The target is the ribonuclease VapC from Actinomycetota.

Target sequence: MTDGRALVVDTSAAIAVLTGEDGAEWLVRTLALADRRYISAASYVELGIVIESRLGPVGTGTAMRFTRDAEIDVVPVEPGVAERALEGWRRFGKGRHPAALNYADCFTYALAVESSLPILCVGNDFARTDVDVLSPD

Starting nanobody, numbered sequentially along the chain: QVQLVESGGGLVQPGGSLRLSCAASGFTLSDYIMYWVRQAPGKGPEWLSHMYDELNVIKYTDSVKGRFTISRDNAKNTLYLQMNSLKPDDTAVYYCVAFGYSRGIKLYWGQGTQVTVSS

Co-folded model of the target and the binder:
Amino acid sequence: MTDGRALVVDTSAAIAVLTGEDGAEWLVRTLALADRRYISAASYVELGIVIESRLGPVGTGTAMRFTRDAEIDVVPVEPGVAERALEGWRRFGKGRHPAALNYADCFTYALAVESSLPILCVGNDFARTDVDVLSPD
Amino acid sequence: QVQLVESGGGLVQPGGSLRLSCAASGFTLSDYIMYWVRQAPGKGPEWLSHMYDELNVIKYTDSVKGRFTISRDNAKNTLYLQMNSLKPDDTAVYYCVAFGYSRGIKLYWGQGTQVTVSS
């Protein structure tokens, strides 16, 4: 078994890389150093929605190819993971806690908790929870 | 085998111009996120500009915005950095960097080319 760095990719990090937002170069380097990368299926959908809203269907195709070709594993949301996401919302959700996790954030959170992996992200929301964070901020 | 080879550096007076080239082989430049990065003596790397053709994204850091222009020639598989209104603070080794993900995520660095701006 190869020891290596593994991480969970939040939608915010993927958007920043694909659209060239501030911190994109740090995120790219961090992605490159990782051996394994995971994204929740819920965050994968959010990525597609955001990119298509900004750039049209060409952007959606690019986002999906990026995920596949960069070997970011899309992790399905099983019922147990969904329950953990709801628990994450109860503890850290928007309107309930300064972390203010939105719907998709809760699935990234659940995946990170279940896998004991850090979240690659932009912003401070996940840093205000109990999971490890990799962020240019 | 991926290679990035920079050229076009040299000595130039303040206010002058240079055009850097980055010849790419082993991948199609337009399919990847391309960067220009510089490293001045005693300083950390500064990521100046990037280009992602597929999404029509071009970005610059504030220190070079308006003076530097990133561009490409797909027929030659070559990235360019046009540098105008050069200042002594622009003195650095300039690198071309590619973010490749077609067979997993990789960062490819060129060897660098020296730019020296002095009167």

Every structure and binding effect described here is a computed prediction, and none of these binders has been made or tested.

## Mutant 1: S102G

S102G removes the side chain of a serine in the nanobody's CDR3 loop that only grazes the target's D69. The change is predicted to be harmless, with no real gain either, so the starting sequence remains the working design. Glycine grazes D69 too, and the serine side chain seems to contribute little. A backbone hydrogen bond between the binder's G104 and D69 disappears at no evident cost.

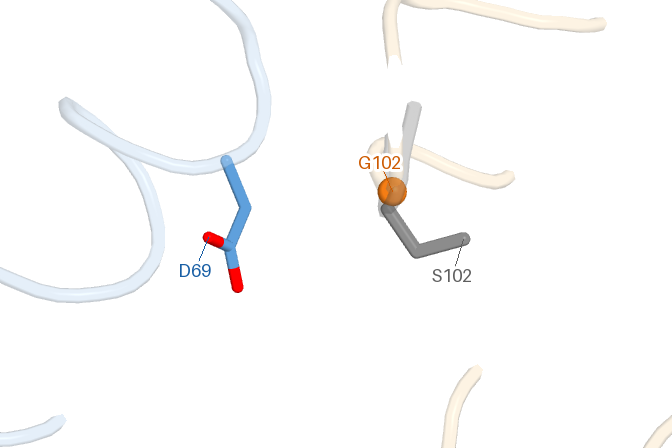
S102G beside the target's D69, with the old side chain in gray, the new one in orange and target residues in blue. The close-ups each come from a single predicted structure, whose polar contacts are dashed; the description keeps to bonds found in a majority of the models.

## Mutant 2: L55I, V57L, G104P

In CDR2, L55 packs against the target's L18, L55 and T62, and V57 brushes the target's T19. In CDR3, G104 makes its backbone hydrogen bond to D69. With L55I, V57L and G104P together, the nanobody is predicted to bind far more weakly, and the mutant is dropped. It has no reliable pose to inspect. Proline restricts the backbone and lacks an amide hydrogen, but the two reshaped CDR2 side chains could equally be responsible.

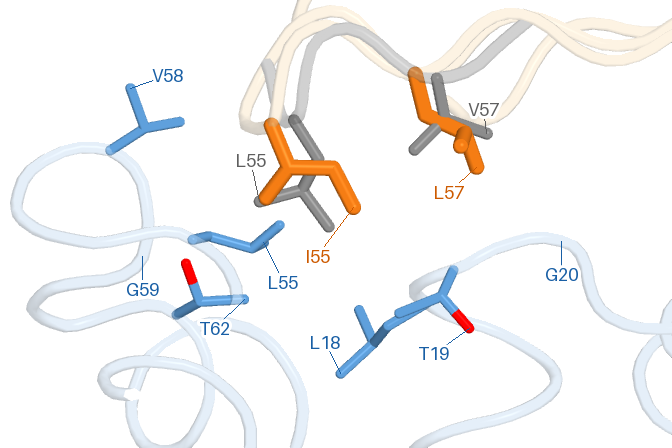
L55I and V57L near the target's L18, T19, L55 and T62.

## Mutant 3: L107Q

L107Q puts a polar amide in place of a CDR3 leucine that rests on the target's V28 and R29. The predicted effect is strongly negative, and leucine stays. No convincing complex emerges. Glutamine is probably a poor cover for the nonpolar surface offered by valine and the carbon stem of arginine.

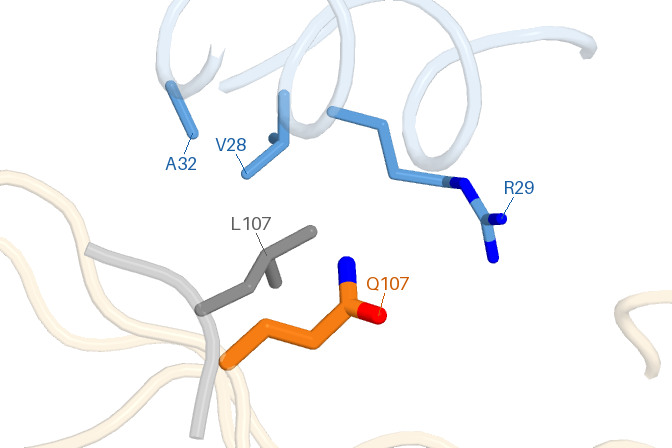
L107Q with the target's V28, R29 and A32.

## Mutant 4: Y52W

Y52 in CDR2 lies against the target's T62, and Y52W enlarges its ring system. The modelled interaction gets weaker, so the working design is unchanged. The mutant's placement is too uncertain to give contacts, though the bulkier indole may simply not fit here.

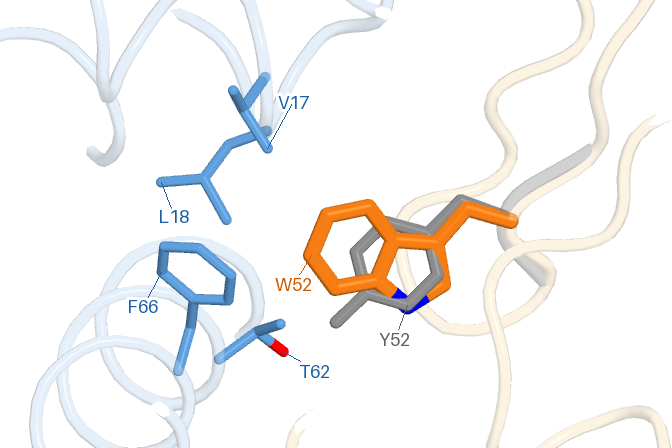
Y52W among the target's V17, L18, T62 and F66.

## Mutant 5: Y52F

Y52F keeps the ring that lies against the target's T62 and removes only its hydroxyl. This is predicted to boost binding, and the mutant becomes the working design. F52 touches both L18 and T62 on the target, and the binder's L55 gains a contact with G59, although the G104 hydrogen bond to D69 is lost. Taken with the tryptophan result, this suggests a site suited to a compact, wholly nonpolar ring.

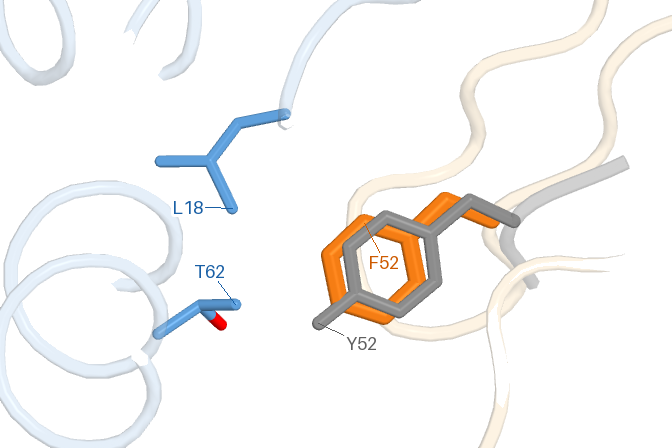
Y52F beside the target's L18 and T62.

## Mutant 6: L55E

The binder's L55 now sits against the target's L18, L55, G59 and T62, and L55E gives it a negative charge. The mutation is predicted to be very harmful and is discarded. The model finds no dependable binding pose. A carboxylate among these leucines would probably give up water with no positive partner to compensate.

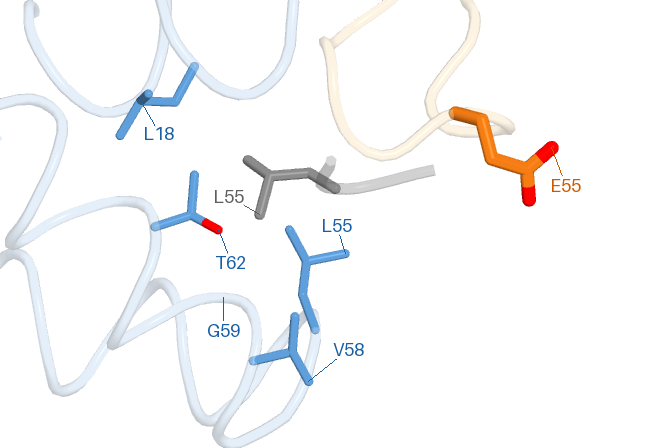
The binder's L55E, laid onto the earlier design's pose, near the target's L18, L55, G59 and T62.

## Mutant 7: F52L, F99D, Y101R

Three aromatic residues change together through F52L, F99D and Y101R. F52 contacts the target's L18 and T62, while in CDR3, F99 contacts V28 and F66, and Y101 contacts F66, D69 and A70. Predicted binding is much weaker, and none of the three is kept. Without a trustworthy pose, the cause is open. Aspartate facing valine and phenylalanine is a plausible suspect, but the mutant also loses two other rings.

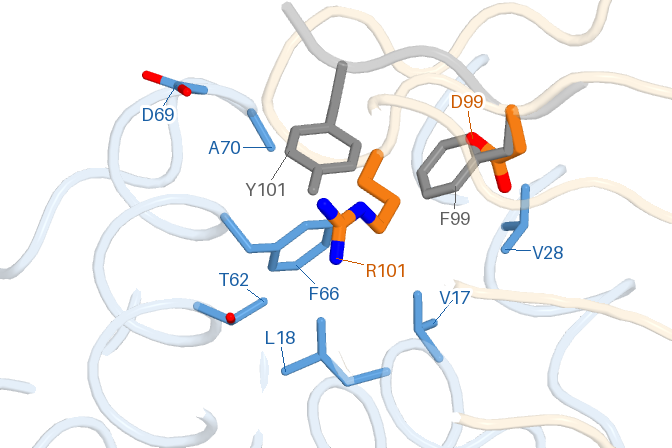
Y101R and F99D, laid onto the earlier design's pose, with the target's V28, F66, D69 and A70.

## Mutant 8: I105A

I105A shortens a CDR3 side chain that touches the target's L31, A32, R37 and A70. The predicted effect is positive, and A105 joins F52 in the working design.

Alanine keeps all those contacts except A32, and its neighbors adjust. The binder's F99 reaches L31, L107 reaches A32, and G104 regains its hydrogen bond to D69, while Y101 slips off A70. Isoleucine may have been propping the loop away from the surface: a residue with many contacts can still be too large.

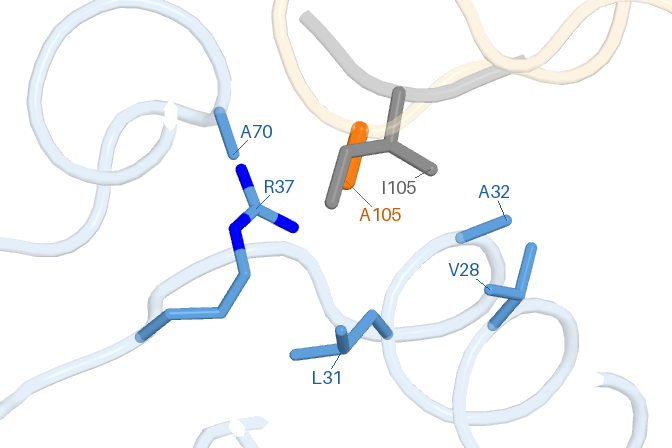
I105A among the target's L31, A32, R37 and A70.

## Mutant 9: Y35F, Y101W, R103G

Y35 in CDR1 only skims the target's A24, E25 and V28, and at this stage Y101 and R103 in CDR3 only skim D69. The mutant combines Y35F, Y101W and R103G. It is predicted to bind far more tightly, and all three mutations enter the working design.

F35 packs against E25 and V28, W101 covers F66, D69 and A70, and G103 forms a backbone hydrogen bond with D69. The binder's H50, A105 and L107 lose contact with G20, R37 and V28, respectively. Better ring packing and a more pliable loop could both help, but this mutant alone cannot divide the credit.

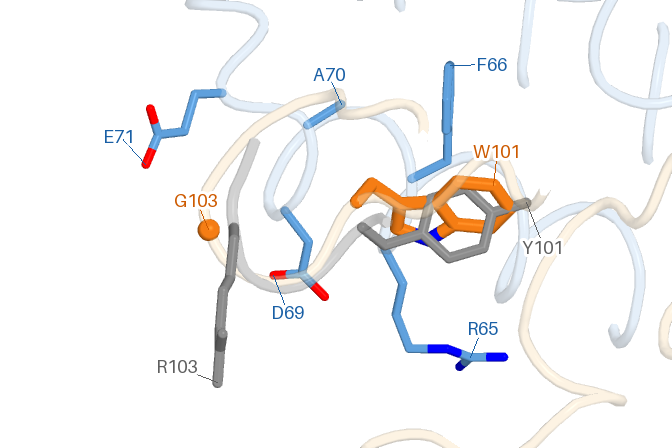
Y101W and R103G near the target's F66, D69 and A70.

## Mutant 10: W101Y

W101Y restores tyrosine where tryptophan covers the target's F66, D69 and A70. The modelled interaction gets much weaker, so tryptophan is retained. Tyrosine makes only a glancing contact with D69. This single reversal shows that W101 matters in the working design, probably because its broader ring spans a patch that tyrosine does not cover in this loop arrangement.

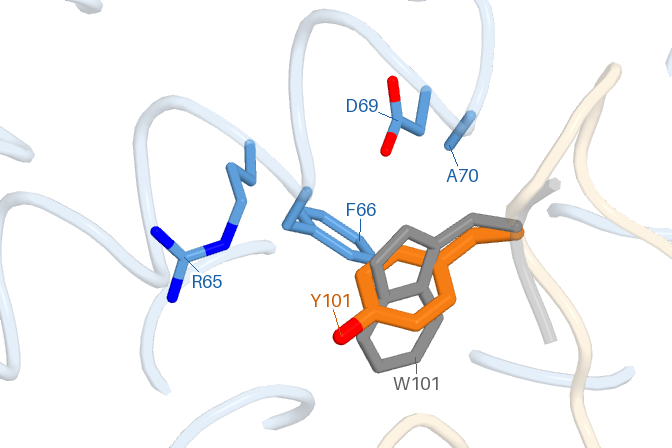
W101Y with the target's R65, F66, D69 and A70.

## Mutant 11: G103F

G103F adds a large ring to the glycine whose backbone bonds with the target's D69. This is predicted to diminish binding, and glycine stays. F103 finds no lasting contact with the target, and the binder's A105 leaves L31, although L107 recovers V28. The hydrogen bond may depend on a backbone shape that glycine adopts more easily, which would also fit arginine's marginal contact here earlier.

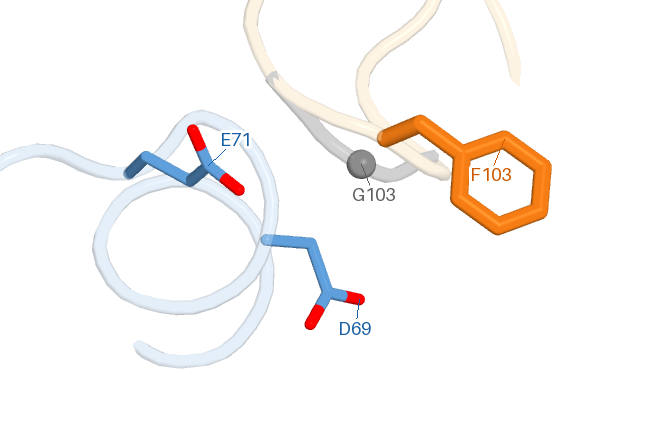
G103F near the target's D69 and E71.

## Mutant 12: I33Y, F99T, G104E

I33 in CDR1 touches the target's V17, F99 touches V28, L31 and F66, and G104 bonds to the backbone of D69. Combining I33Y, F99T and G104E has a strongly negative predicted effect, and the working design stands. The complex cannot be modelled with confidence. Crowding at 33, lost nonpolar surface at 99 and a new negative charge near D69 are all possible causes.

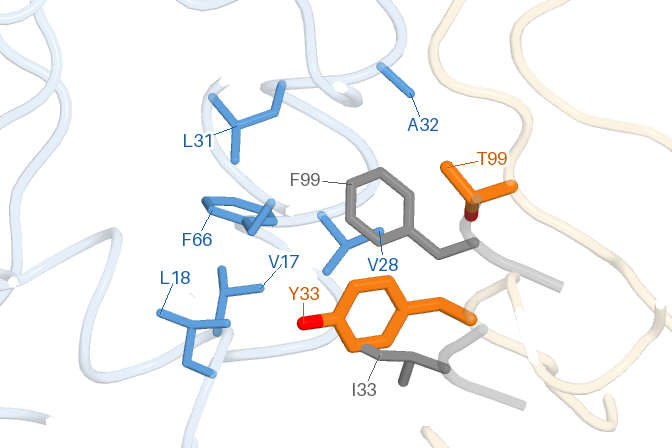
F99T and I33Y among the target's V17, V28, L31 and F66.

## Mutant 13: F35Y

F35Y returns a hydroxyl to the ring that packs against the target's E25 and V28. The mutant is predicted to bind more weakly, so F35 is kept. Tyrosine touches the same two residues, and the local contacts do not explain the difference. Elsewhere, the binder's G103 loses its hydrogen bond to D69 and L107 regains V28. The hydroxyl may be awkward to bury, or it may shift CDR3.

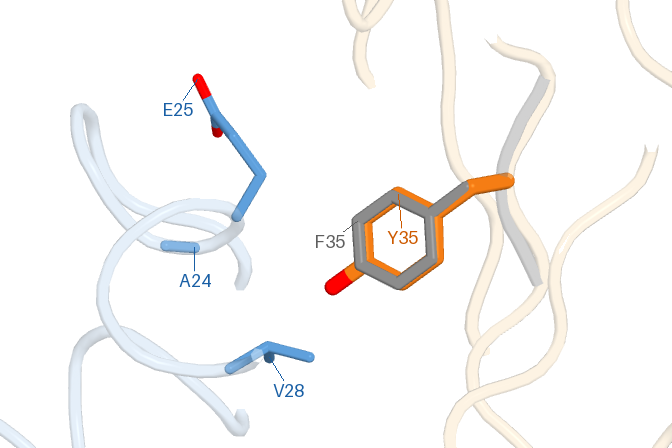
F35Y beside the target's A24, E25 and V28.

## Mutant 14: G104Y

G104Y places a bulky side chain on the other glycine that bonds to the backbone of the target's D69. It is predicted to be very harmful and is not carried forward.

Y104 merely brushes D69 and E71, and the binder's W101 loses its packing on F66, D69 and A70. New contacts from F99 to A32 and A70, and a hydrogen bond from the binder's D31 to the backbone of R65, do not make up for this. Tyrosine appears to rearrange the loop and dislodge the tryptophan. Since mutants 1 and 5 lose the G104 hydrogen bond without a net penalty, glycine's small size probably matters more than that bond.

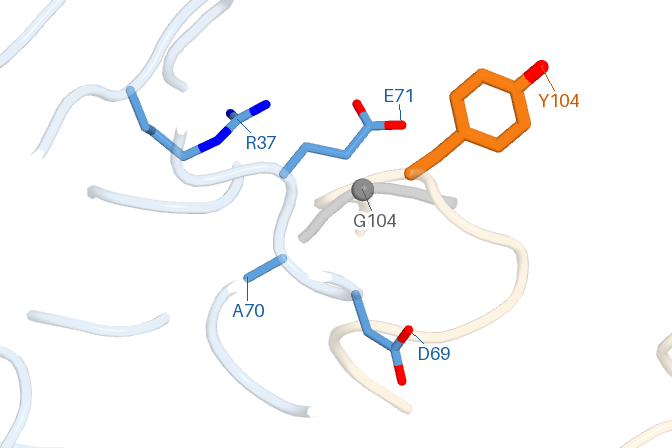
G104Y near the target's R37, D69, A70 and E71.

## Mutant 15: K59Q, F99I, K106I

K59 in CDR2 rests on the target's G20, F99 on V28, L31 and F66, and K106 in CDR3 lightly touches A32. With K59Q, F99I and K106I, the modelled interaction gets far weaker, and all three are left behind.

Q59 has no stable contact, I106 grazes V28, and I99 packs against E25 and V28, which the binder's F35 no longer covers. The binder's I33 moves from V17 to L18, and H50 gains hydrogen bonds to the backbone of T19 and G20. The interface seems to have shifted, perhaps because isoleucine does not reach L31 and F66, though the lysine replacements may contribute.

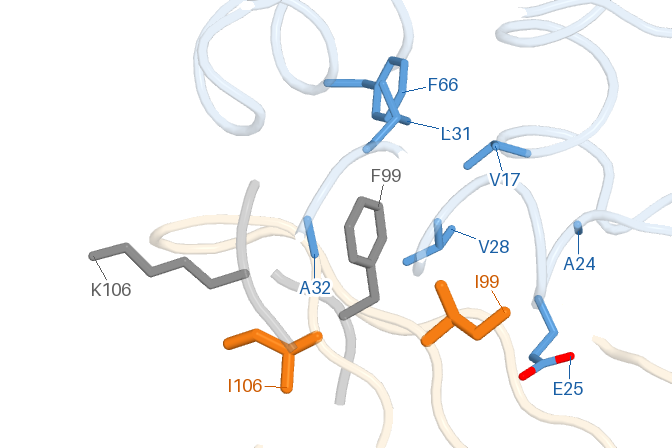
F99I and K106I with the target's E25, V28, L31, A32 and F66.

## Mutant 16: L107N

L107 now lies against the target's R29 and A32, and L107N substitutes a small polar amide. This is predicted to diminish binding sharply, so leucine remains. Asparagine forms a hydrogen bond to the backbone of V28, but the leucine's packing is gone, as is G103's bond to D69. Together with the glutamine result, this suggests that nonpolar coverage is worth more here than a polar bond.

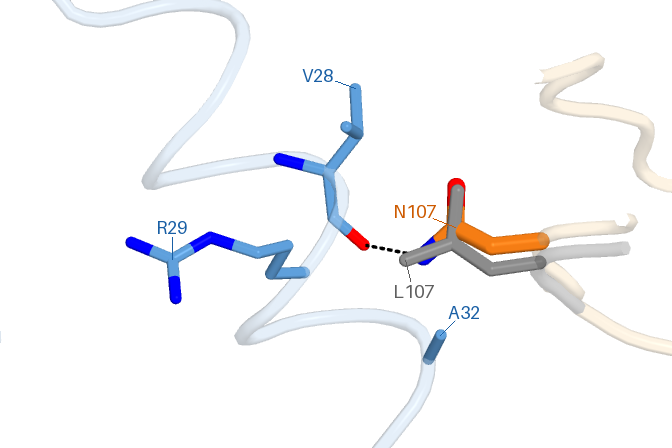
L107N beside the target's V28, R29 and A32.

## What the predictions favor

The best design overall is mutant 9, which carries Y35F, Y52F, Y101W, R103G and I105A. It has a confidently modelled interface and is predicted to bind far more tightly than the starting nanobody.

Final sequence: QVQLVESGGGLVQPGGSLRLSCAASGFTLSDYIMFWVRQAPGKGPEWLSHMFDELNVIKYTDSVKGRFTISRDNAKNTLYLQMNSLKPDDTAVYYCVAFGWSGGAKLYWGQGTQVTVSS

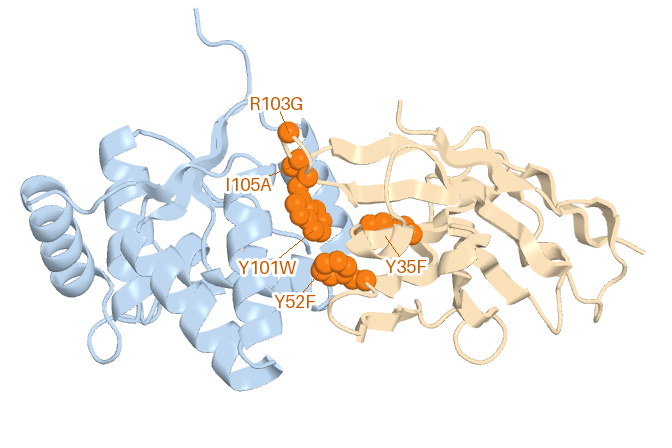
The whole final complex, with the target in pale blue, the binder in pale orange and the side chains that differ from the start as orange spheres.

The predictions favor nonpolar side chains of the right size against a largely helical face of VapC. In CDR2, that means phenylalanine at 52, against the target's L18 and T62, with leucine beside it at 55. The binder's E54 adds a hydrogen bond to T62 and a salt bridge to R65, and framework W47 packs against E25 and R29, though neither is varied here. In CDR1, position 35 prefers phenylalanine over the target's E25 and V28.

In CDR3, the models favor tryptophan at 101 over the target's F66, D69 and A70, and leucine at 107 against R29 and A32. F99 bridges V28, L31 and F66 and looks worth keeping, although it is only ever replaced alongside other mutations. Between the large residues the loop does best with small ones: glycines at 103 and 104, whose backbones bond to D69, and alanine at 105 against L31.

The predictions argue against ring hydroxyls at 35 and 52, tryptophan at 52, tyrosine at 101, a negative charge at 55, polar amides at 107, and bulky side chains at 103 through 105.